Researcher: How does a small protein grip a site that mixes greasy helix surfaces, a strand edge with free hydrogen-bonding groups, and scattered charges? That is the problem posed by this acyl-homoserine-lactone synthase from Komagataeibacter.

The target sequence: MIEVVTVENAHWCGTALAEQFKFRYRHFVANEQWEVPFYKGMEYDQFDTPAAVYLVWRDVAGVVRGMIRLLPTNRPYMLETLWPDMMPDPIVLPGPTVWEITRFGVERNLSLSLRKQISAELILACIEFSVLNDIHTYLFLSKLPATDALLNTSGLVQL

The starting minibinder: LRITPTPDGAYLITLTPDGIDLSVLDDDDSDQAARLRRLIEVLSALLDNQPELEQELERRRRRR

Backbone model:
Amino acid sequence: MIEVVTVENAHWCGTALAEQFKFRYRHFVANEQWEVPFYKGMEYDQFDTPAAVYLVWRDVAGVVRGMIRLLPTNRPYMLETLWPDMMPDPIVLPGPTVWEITRFGVERNLSLSLRKQISAELILACIEFSVLNDIHTYLFLSKLPATDALLNTSGLVQL
Amino acid sequence: LRITPTPDGAYLITLTPDGIDLSVLDDDDSDQAARLRRLIEVLSALLDNQPELEQELERRRRRR
Repeated sequence: MIEVVTVENAHWCGTALAEQFKFRYRHFVANEQWEVPFYKGMEYDQFDTPAAVYLVWRDVAGVVRGMIRLLPTNRPYMLETLWPDMMPDPIVLPGPTVWEITRFGVERNLSLSLRKQISAELILACIEFSVLNDIHTYLFLSKLPATDALLNTSGLVQL
Repeated sequence: LRITPTPDGAYLITLTPDGIDLSVLDDDDSDQAARLRRLIEVLSALLDNQPELEQELERRRRRR
């Protein structure tokens, strides 16, 4: 089940906001050993502001097993703030219709089929969110090498 | 979907979701559903690499 958590509805989402911070600690800090700041078993950073939107997948027991954080680029976002040198020459102009996808995570201790399901549901939720909120562009950084065969299908990549 | 190389050998991914019709998944046999499923698979693979890249970039920034 995907929940969309915003500043306007967080109090109606039960524990979802807090549980996504705890998932980020479990997933990125405890399991993956990333060197990022955390506090009281929660991972969060300077971009966890009222402007952030969270797509949160919880199982039937209410446990967060996957999430995405979306950041509007008309407010501070990670790529511009932390890594401006990574932008290629023709950049997408920031604005309310351009958002950054960050903190994608799906719990590793699940079956492959369930992890694929959660990933697909999160991506579909991003697409649905874009329609409802007039988003025309999502941005994110990636490495390619594990997916070279998929990326060689030129029908999905526009140059 | 656009994939643009960065100076450090990573890639900026630009997804333009305009015109994507999620209802095509109701007809599992259609070409449009197959294209959307392949897009989802590509996006999933690209997003799986994001956290590792973010951590490496953050380590580089902190050394400075």

Modeller: All structures and outcomes here come from prediction, with no binding measured. Each mutant is compared with the template, the best design so far. Positions refer to the binder, and residues named like F140 belong to the target.

Researcher: Take Y to F at position 11 and L to S at position 47. The strand tyrosine pairs with S142 and touches L144; the helical leucine sits among I101, F104, I123 and F140.

Modeller: This mutant ranks worse. It cannot be placed reliably on the target, so contacts explain nothing, though serine plausibly suits that greasy pocket poorly.

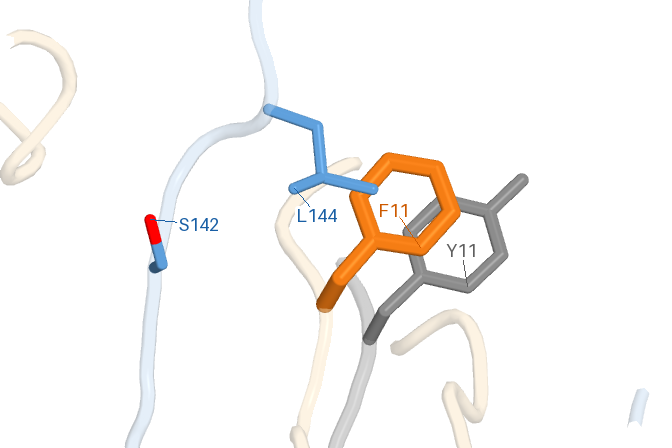
Y to F at position 11 near S142 and L144, with the old side chain gray, the new orange and target residues blue. Dashes in these pictures mark polar contacts in a single prediction; only those that persist from model to model count as bonds in the text.

Researcher: What about R to L at position 2, which grazes Q158, and P to L at position 51, against F28?

Modeller: The ranking hardly moves. Position 2 meets L159 and position 51 adds E32 and W34, without evident benefit.

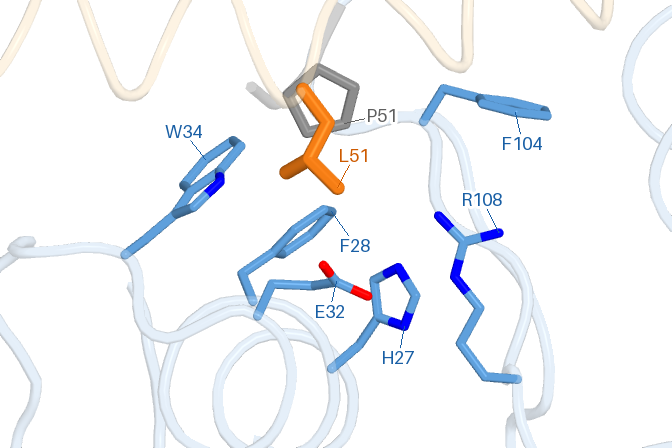
P to L at position 51, with F28, E32 and W34.

Researcher: And L to I at position 1, whose backbone bonds to Q158?

Modeller: That is expected to hurt. Isoleucine keeps the bond and adds another to L156, so the contacts leave the loss unexplained.

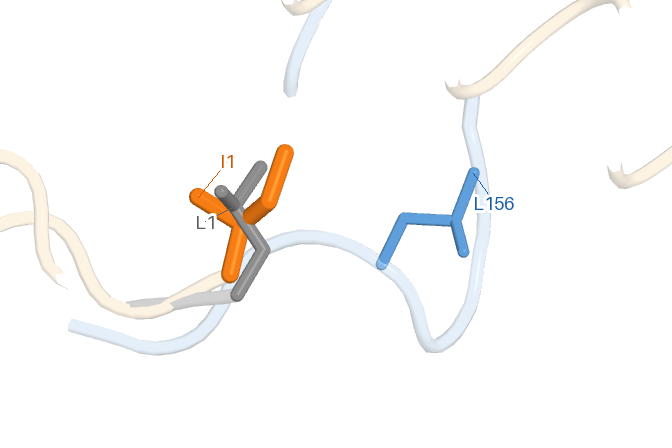
L to I at position 1, beside L156.

Researcher: Consider P to Y at position 5, skimming P88, with L to Q at position 22, where the first helix meets I127 and E128.

Modeller: The modelled interaction gets weaker. The binder shifts, and tyrosine pairs with the V157 and L159 backbone. Glutamine loses hold, perhaps being too polar for I127.

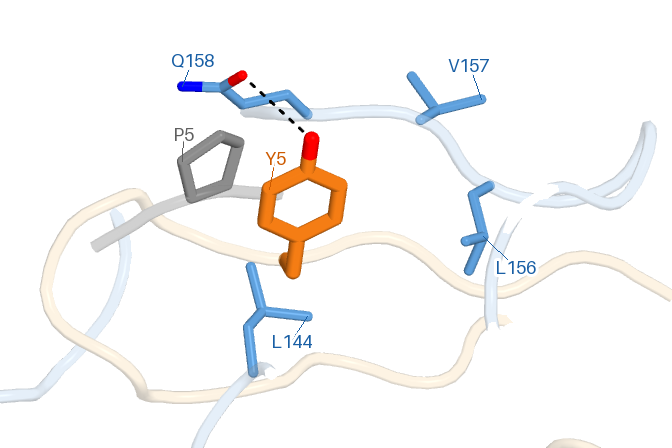
P to Y at position 5 near L144, V157 and Q158, with the old binder overlaid on the new pose.

Researcher: What does L to W at position 15 do? That strand residue pairs with Y138 and rests against it.

Modeller: It ranks about level, although the larger ring also reaches I101, C126 and I127.

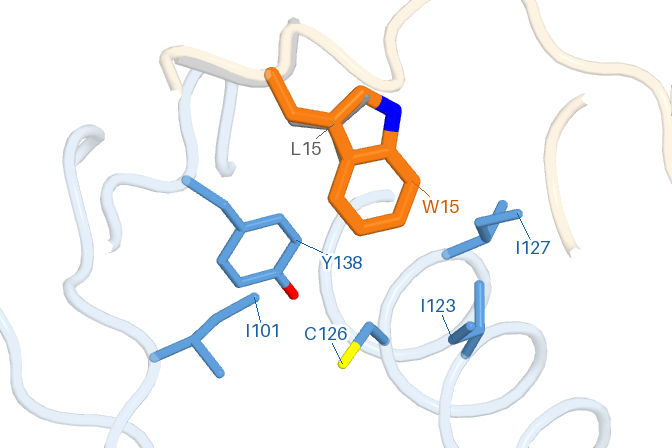
L to W at position 15, among I101, C126, I127 and Y138.

Researcher: Suppose P to Y at position 5, near P88, comes with P to F at position 51, on F28.

Modeller: The score is essentially unchanged. Tyrosine finds no stable partner, while phenylalanine adds W34, V36 and R103. The starting design remains the template.

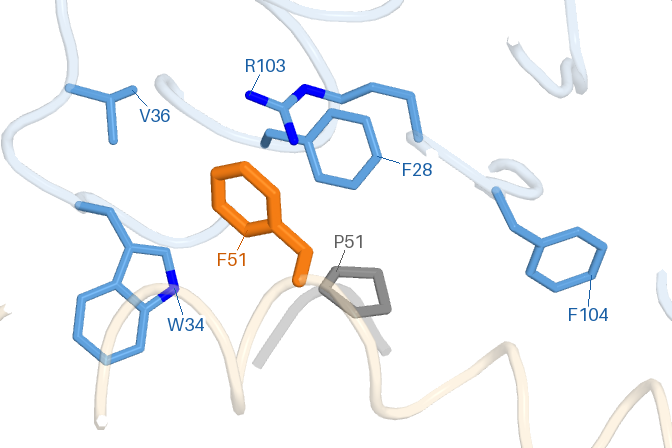
P to F at position 51, with F28, W34, V36 and R103.

Researcher: Now combine L to W at position 15, L to A at position 53 and Q to N at position 55. The old residues touch Y138, the stretch from L141 to K143, and W34 and E35, respectively.

Modeller: This ranks better and becomes the template. Tryptophan adds C126 and I127, alanine keeps its neighbours, and asparagine retains W34. Position 49 gains a backbone-to-backbone bond with K143. Smaller side chains may let the second helix settle closer, but neither is tested alone.

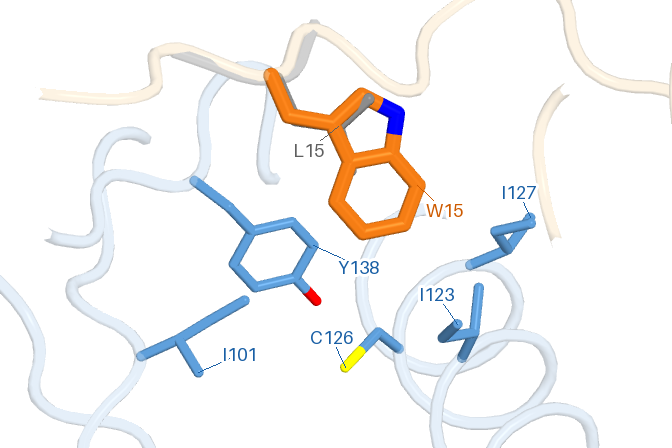
L to W at position 15, beside C126, I127 and Y138.

Researcher: How about Q to S at position 50 and E to M at position 54? Glutamine bonds to the F104 backbone, and glutamate forms a salt bridge with R103.

Modeller: The pair is expected to be neutral. Serine bonds to the L141 backbone, and methionine lies against M78, L79 and L141, possibly offsetting the lost charge pair.

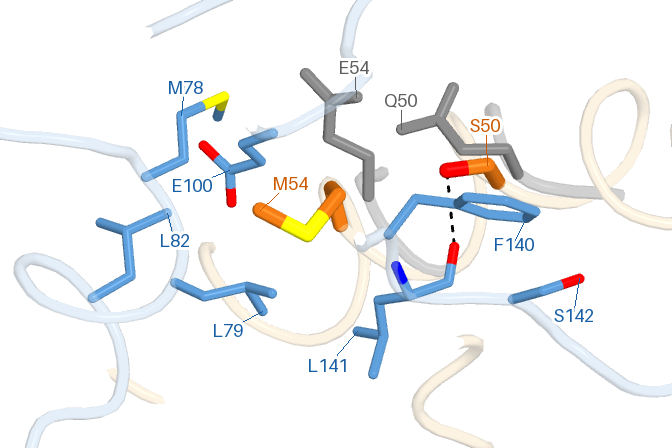
E to M at position 54 and Q to S at position 50, with M78, L79 and L141.

Researcher: Take P to L at position 17, in a loop against S130, H136 and Y138, and L to I at position 47, on F104, I123 and F140.

Modeller: They make little difference. Position 17 gains a backbone bond to H136 as position 18 lets go of that residue. Isoleucine still occupies the hydrophobic pocket.

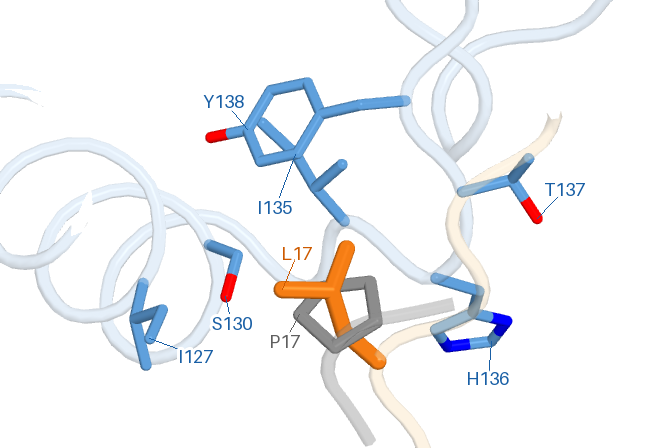
P to L at position 17, with S130, H136 and Y138.

Researcher: What of I to V at position 3, L to N at position 43 and E to R at position 58? The first touches L144 and the target's tail, the second I123, the third V36 and W83.

Modeller: By the score, the mutant is inferior. Valine keeps its contacts, but polar asparagine now faces I123 and arginine approaches the likewise positive R103. Either mismatch could be responsible.

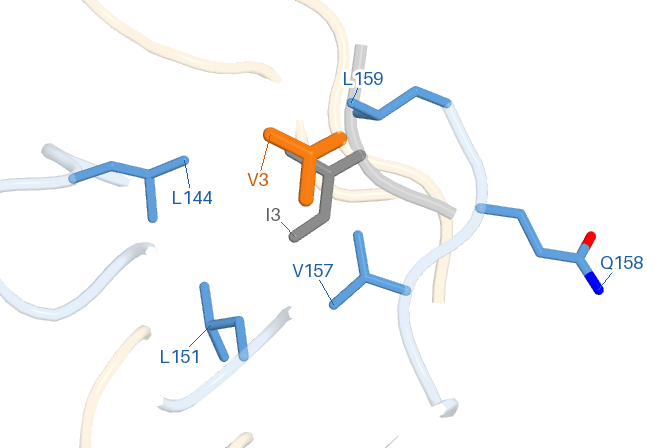
I to V at position 3, with L144, V157 and L159.

Researcher: And P to V at position 17, against S130, H136 and Y138, with E to L at position 58, against V36 and W83?

Modeller: The modelled interaction gets stronger, and both mutations join the template. Valine supplies a backbone NH, which proline lacks, and bonds to H136; leucine contacts W34 and W83. Covering those rings may matter, since the H136 bond also appears in an earlier neutral mutant.

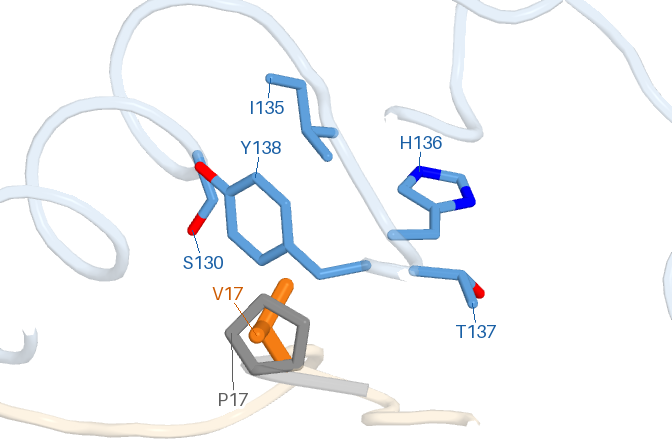
P to V at position 17, with S130, H136 and Y138.

Researcher: Consider R to P at position 35, just brushing L156, and L to I at position 46, on F140, S142 and L144.

Modeller: Together they rank worse. Proline has no lasting contact, and isoleucine trades packing against S142 for L150. Both sit in the second helix, which proline and a beta-branched side chain could destabilize.

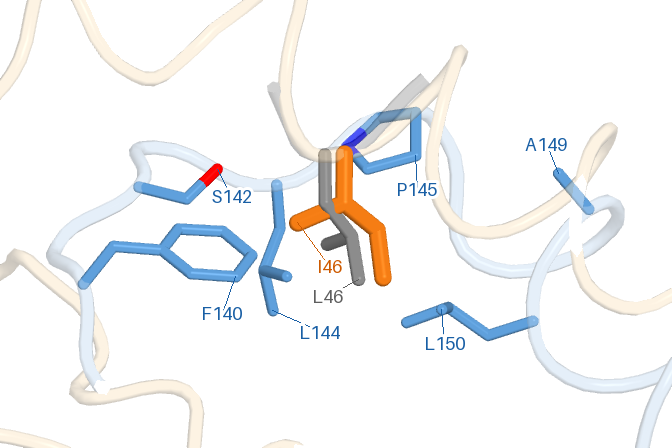
L to I at position 46, with F140, L144 and L150.

Researcher: What about L to G at position 46, E to N at position 52 and E to Q at position 54? Their present partners include F140, K143 and R103, respectively.

Modeller: These are expected to hurt. Glycine keeps only the backbone bond to S142, asparagine leaves K143, and glutamine retains just W34. Lost packing and lost charge pairing probably both contribute.

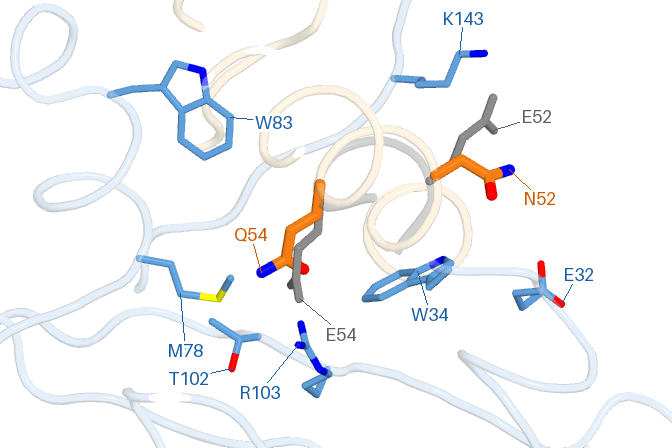
E to Q at position 54 and E to N at position 52, with W34, R103 and K143.

Researcher: Take D to N at position 8, on M86; L to G at position 39, on L156; and E to P at position 54, paired with R103.

Modeller: The mutant roughly ties with the template. Asparagine keeps M86, glycine makes only glancing contact, and proline meets L82. The contacts do not explain why two helix-breaking residues are tolerated.

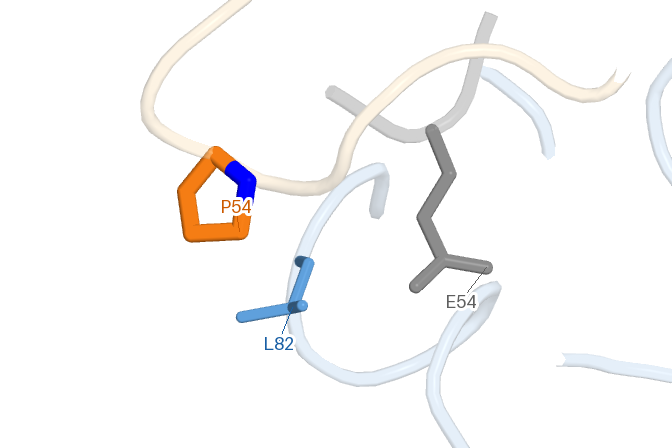
E to P at position 54 beside L82, with the old binder overlaid on the new pose.

Researcher: Then Y to T at position 11, which lies along L144, P145 and A146, plus E to R at position 54, the partner of R103?

Modeller: The modelled interaction weakens. Threonine bonds to the L144 and A146 backbone, but arginine finds no steady partner, perhaps because R103 repels it.

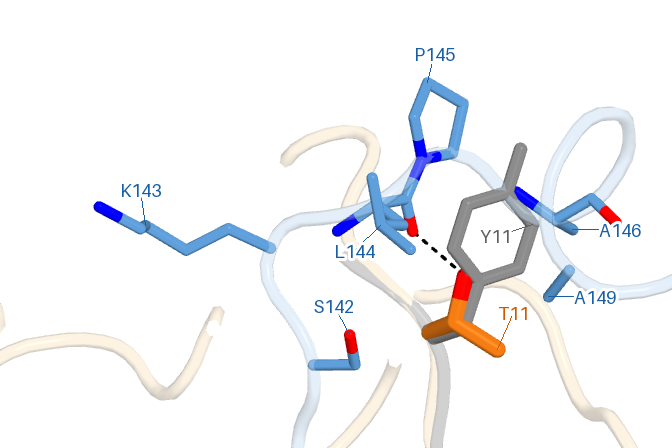
Y to T at position 11, with S142, L144 and A146.

Researcher: What does R to Y at position 61 do, where the second helix touches L82?

Modeller: It is superior by the score and enters the template. Tyrosine stays on L82, while positions 6 to 8 gain contact with W83. An aromatic ring probably suits that leucine better than a charged group does.

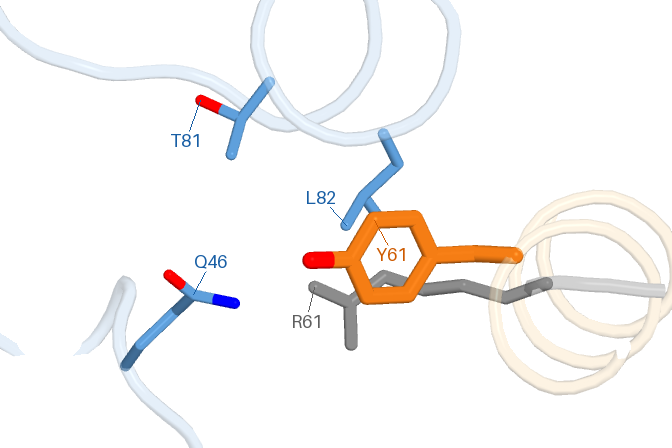
R to Y at position 61, with T81 and L82.

Researcher: How about E to N at position 54 and L to T at position 58? Both old residues touch W34 and M78, and glutamate also holds R103.

Modeller: This ranks far worse. The binder shifts, both new residues make only faint contact, and positions 6 to 8 lose W83. Short polar side chains seem unable to fill this patch.

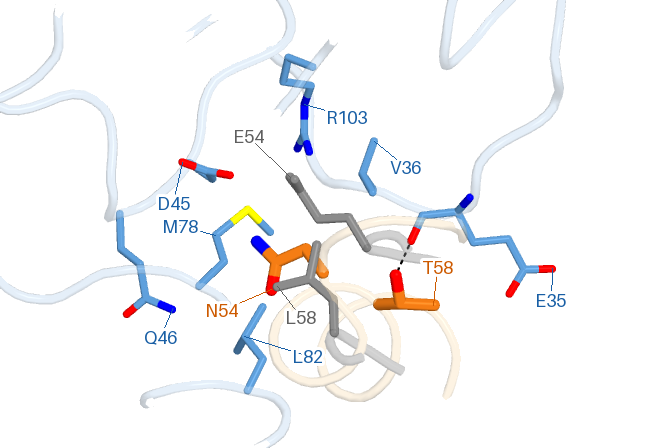
E to N at position 54 and L to T at position 58 near E35, M78 and R103, with the old binder overlaid on the new pose.

Researcher: And R to N at position 38, which only skims T153?

Modeller: No real change is predicted, so the template stands. Asparagine makes no consistent contact, suggesting a peripheral position.

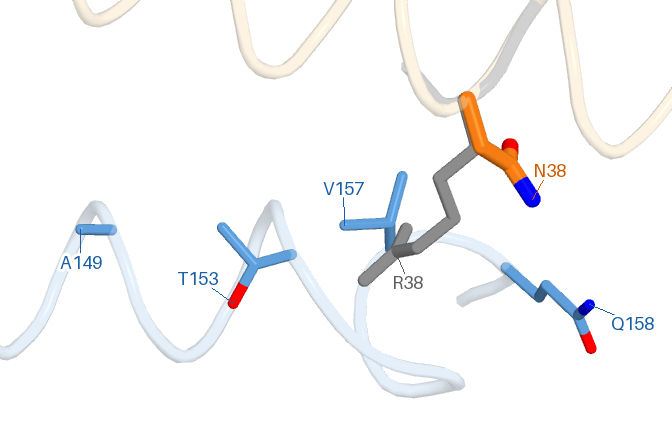
R to N at position 38, near A149 and T153.

Researcher: Which design comes out best overall?

Modeller: The one carrying tryptophan at position 15, valine at 17, alanine at 53, asparagine at 55, leucine at 58 and tyrosine at 61. It ranks far better than the start, with a confidently predicted interface.

Its sequence: LRITPTPDGAYLITWTVDGIDLSVLDDDDSDQAARLRRLIEVLSALLDNQPEAENELLRRYRRR

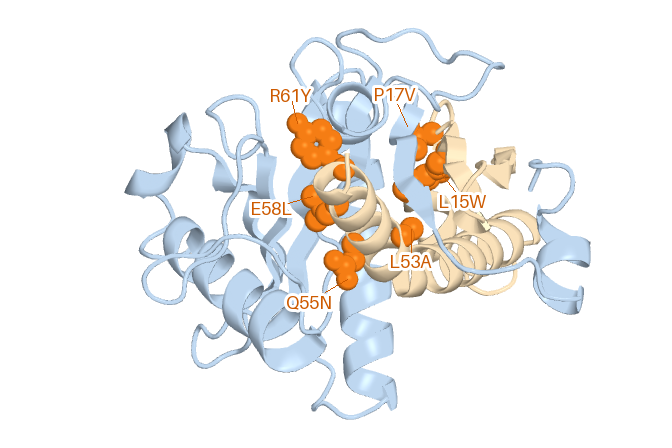
The whole final complex, target pale blue and binder pale orange, with side chains that differ from the start as orange spheres.

Researcher: So what does this target want from a binder?

Modeller: The predictions favor backbone pairing from positions 11, 13, 15 and 17 to S142, F140, Y138 and H136. Alongside, they favor a helix with hydrophobic side chains at positions 40, 43, 46 and 47, covering the patch around I123 and F140. Further along, they favor leucine at 58, by W34 and M78, and tyrosine at 61, on L82. Only that tyrosine shows a gain on its own; the other retained mutations, including the smaller residues at 53 and 55, improve the ranking in groups.

At position 54, glutamate pairs with R103. Mutants with nonpolar methionine or proline there hold level, while those with glutamine, asparagine or arginine fall, always alongside other mutations. With that same caveat, the predictions argue against polar residues at 22, 43 and 47, positive charge near R103, and replacing the tyrosine at 11 or the leucine at 46. Extra contacts alone, as with bulkier residues at 51, do not ensure a stronger modelled interaction.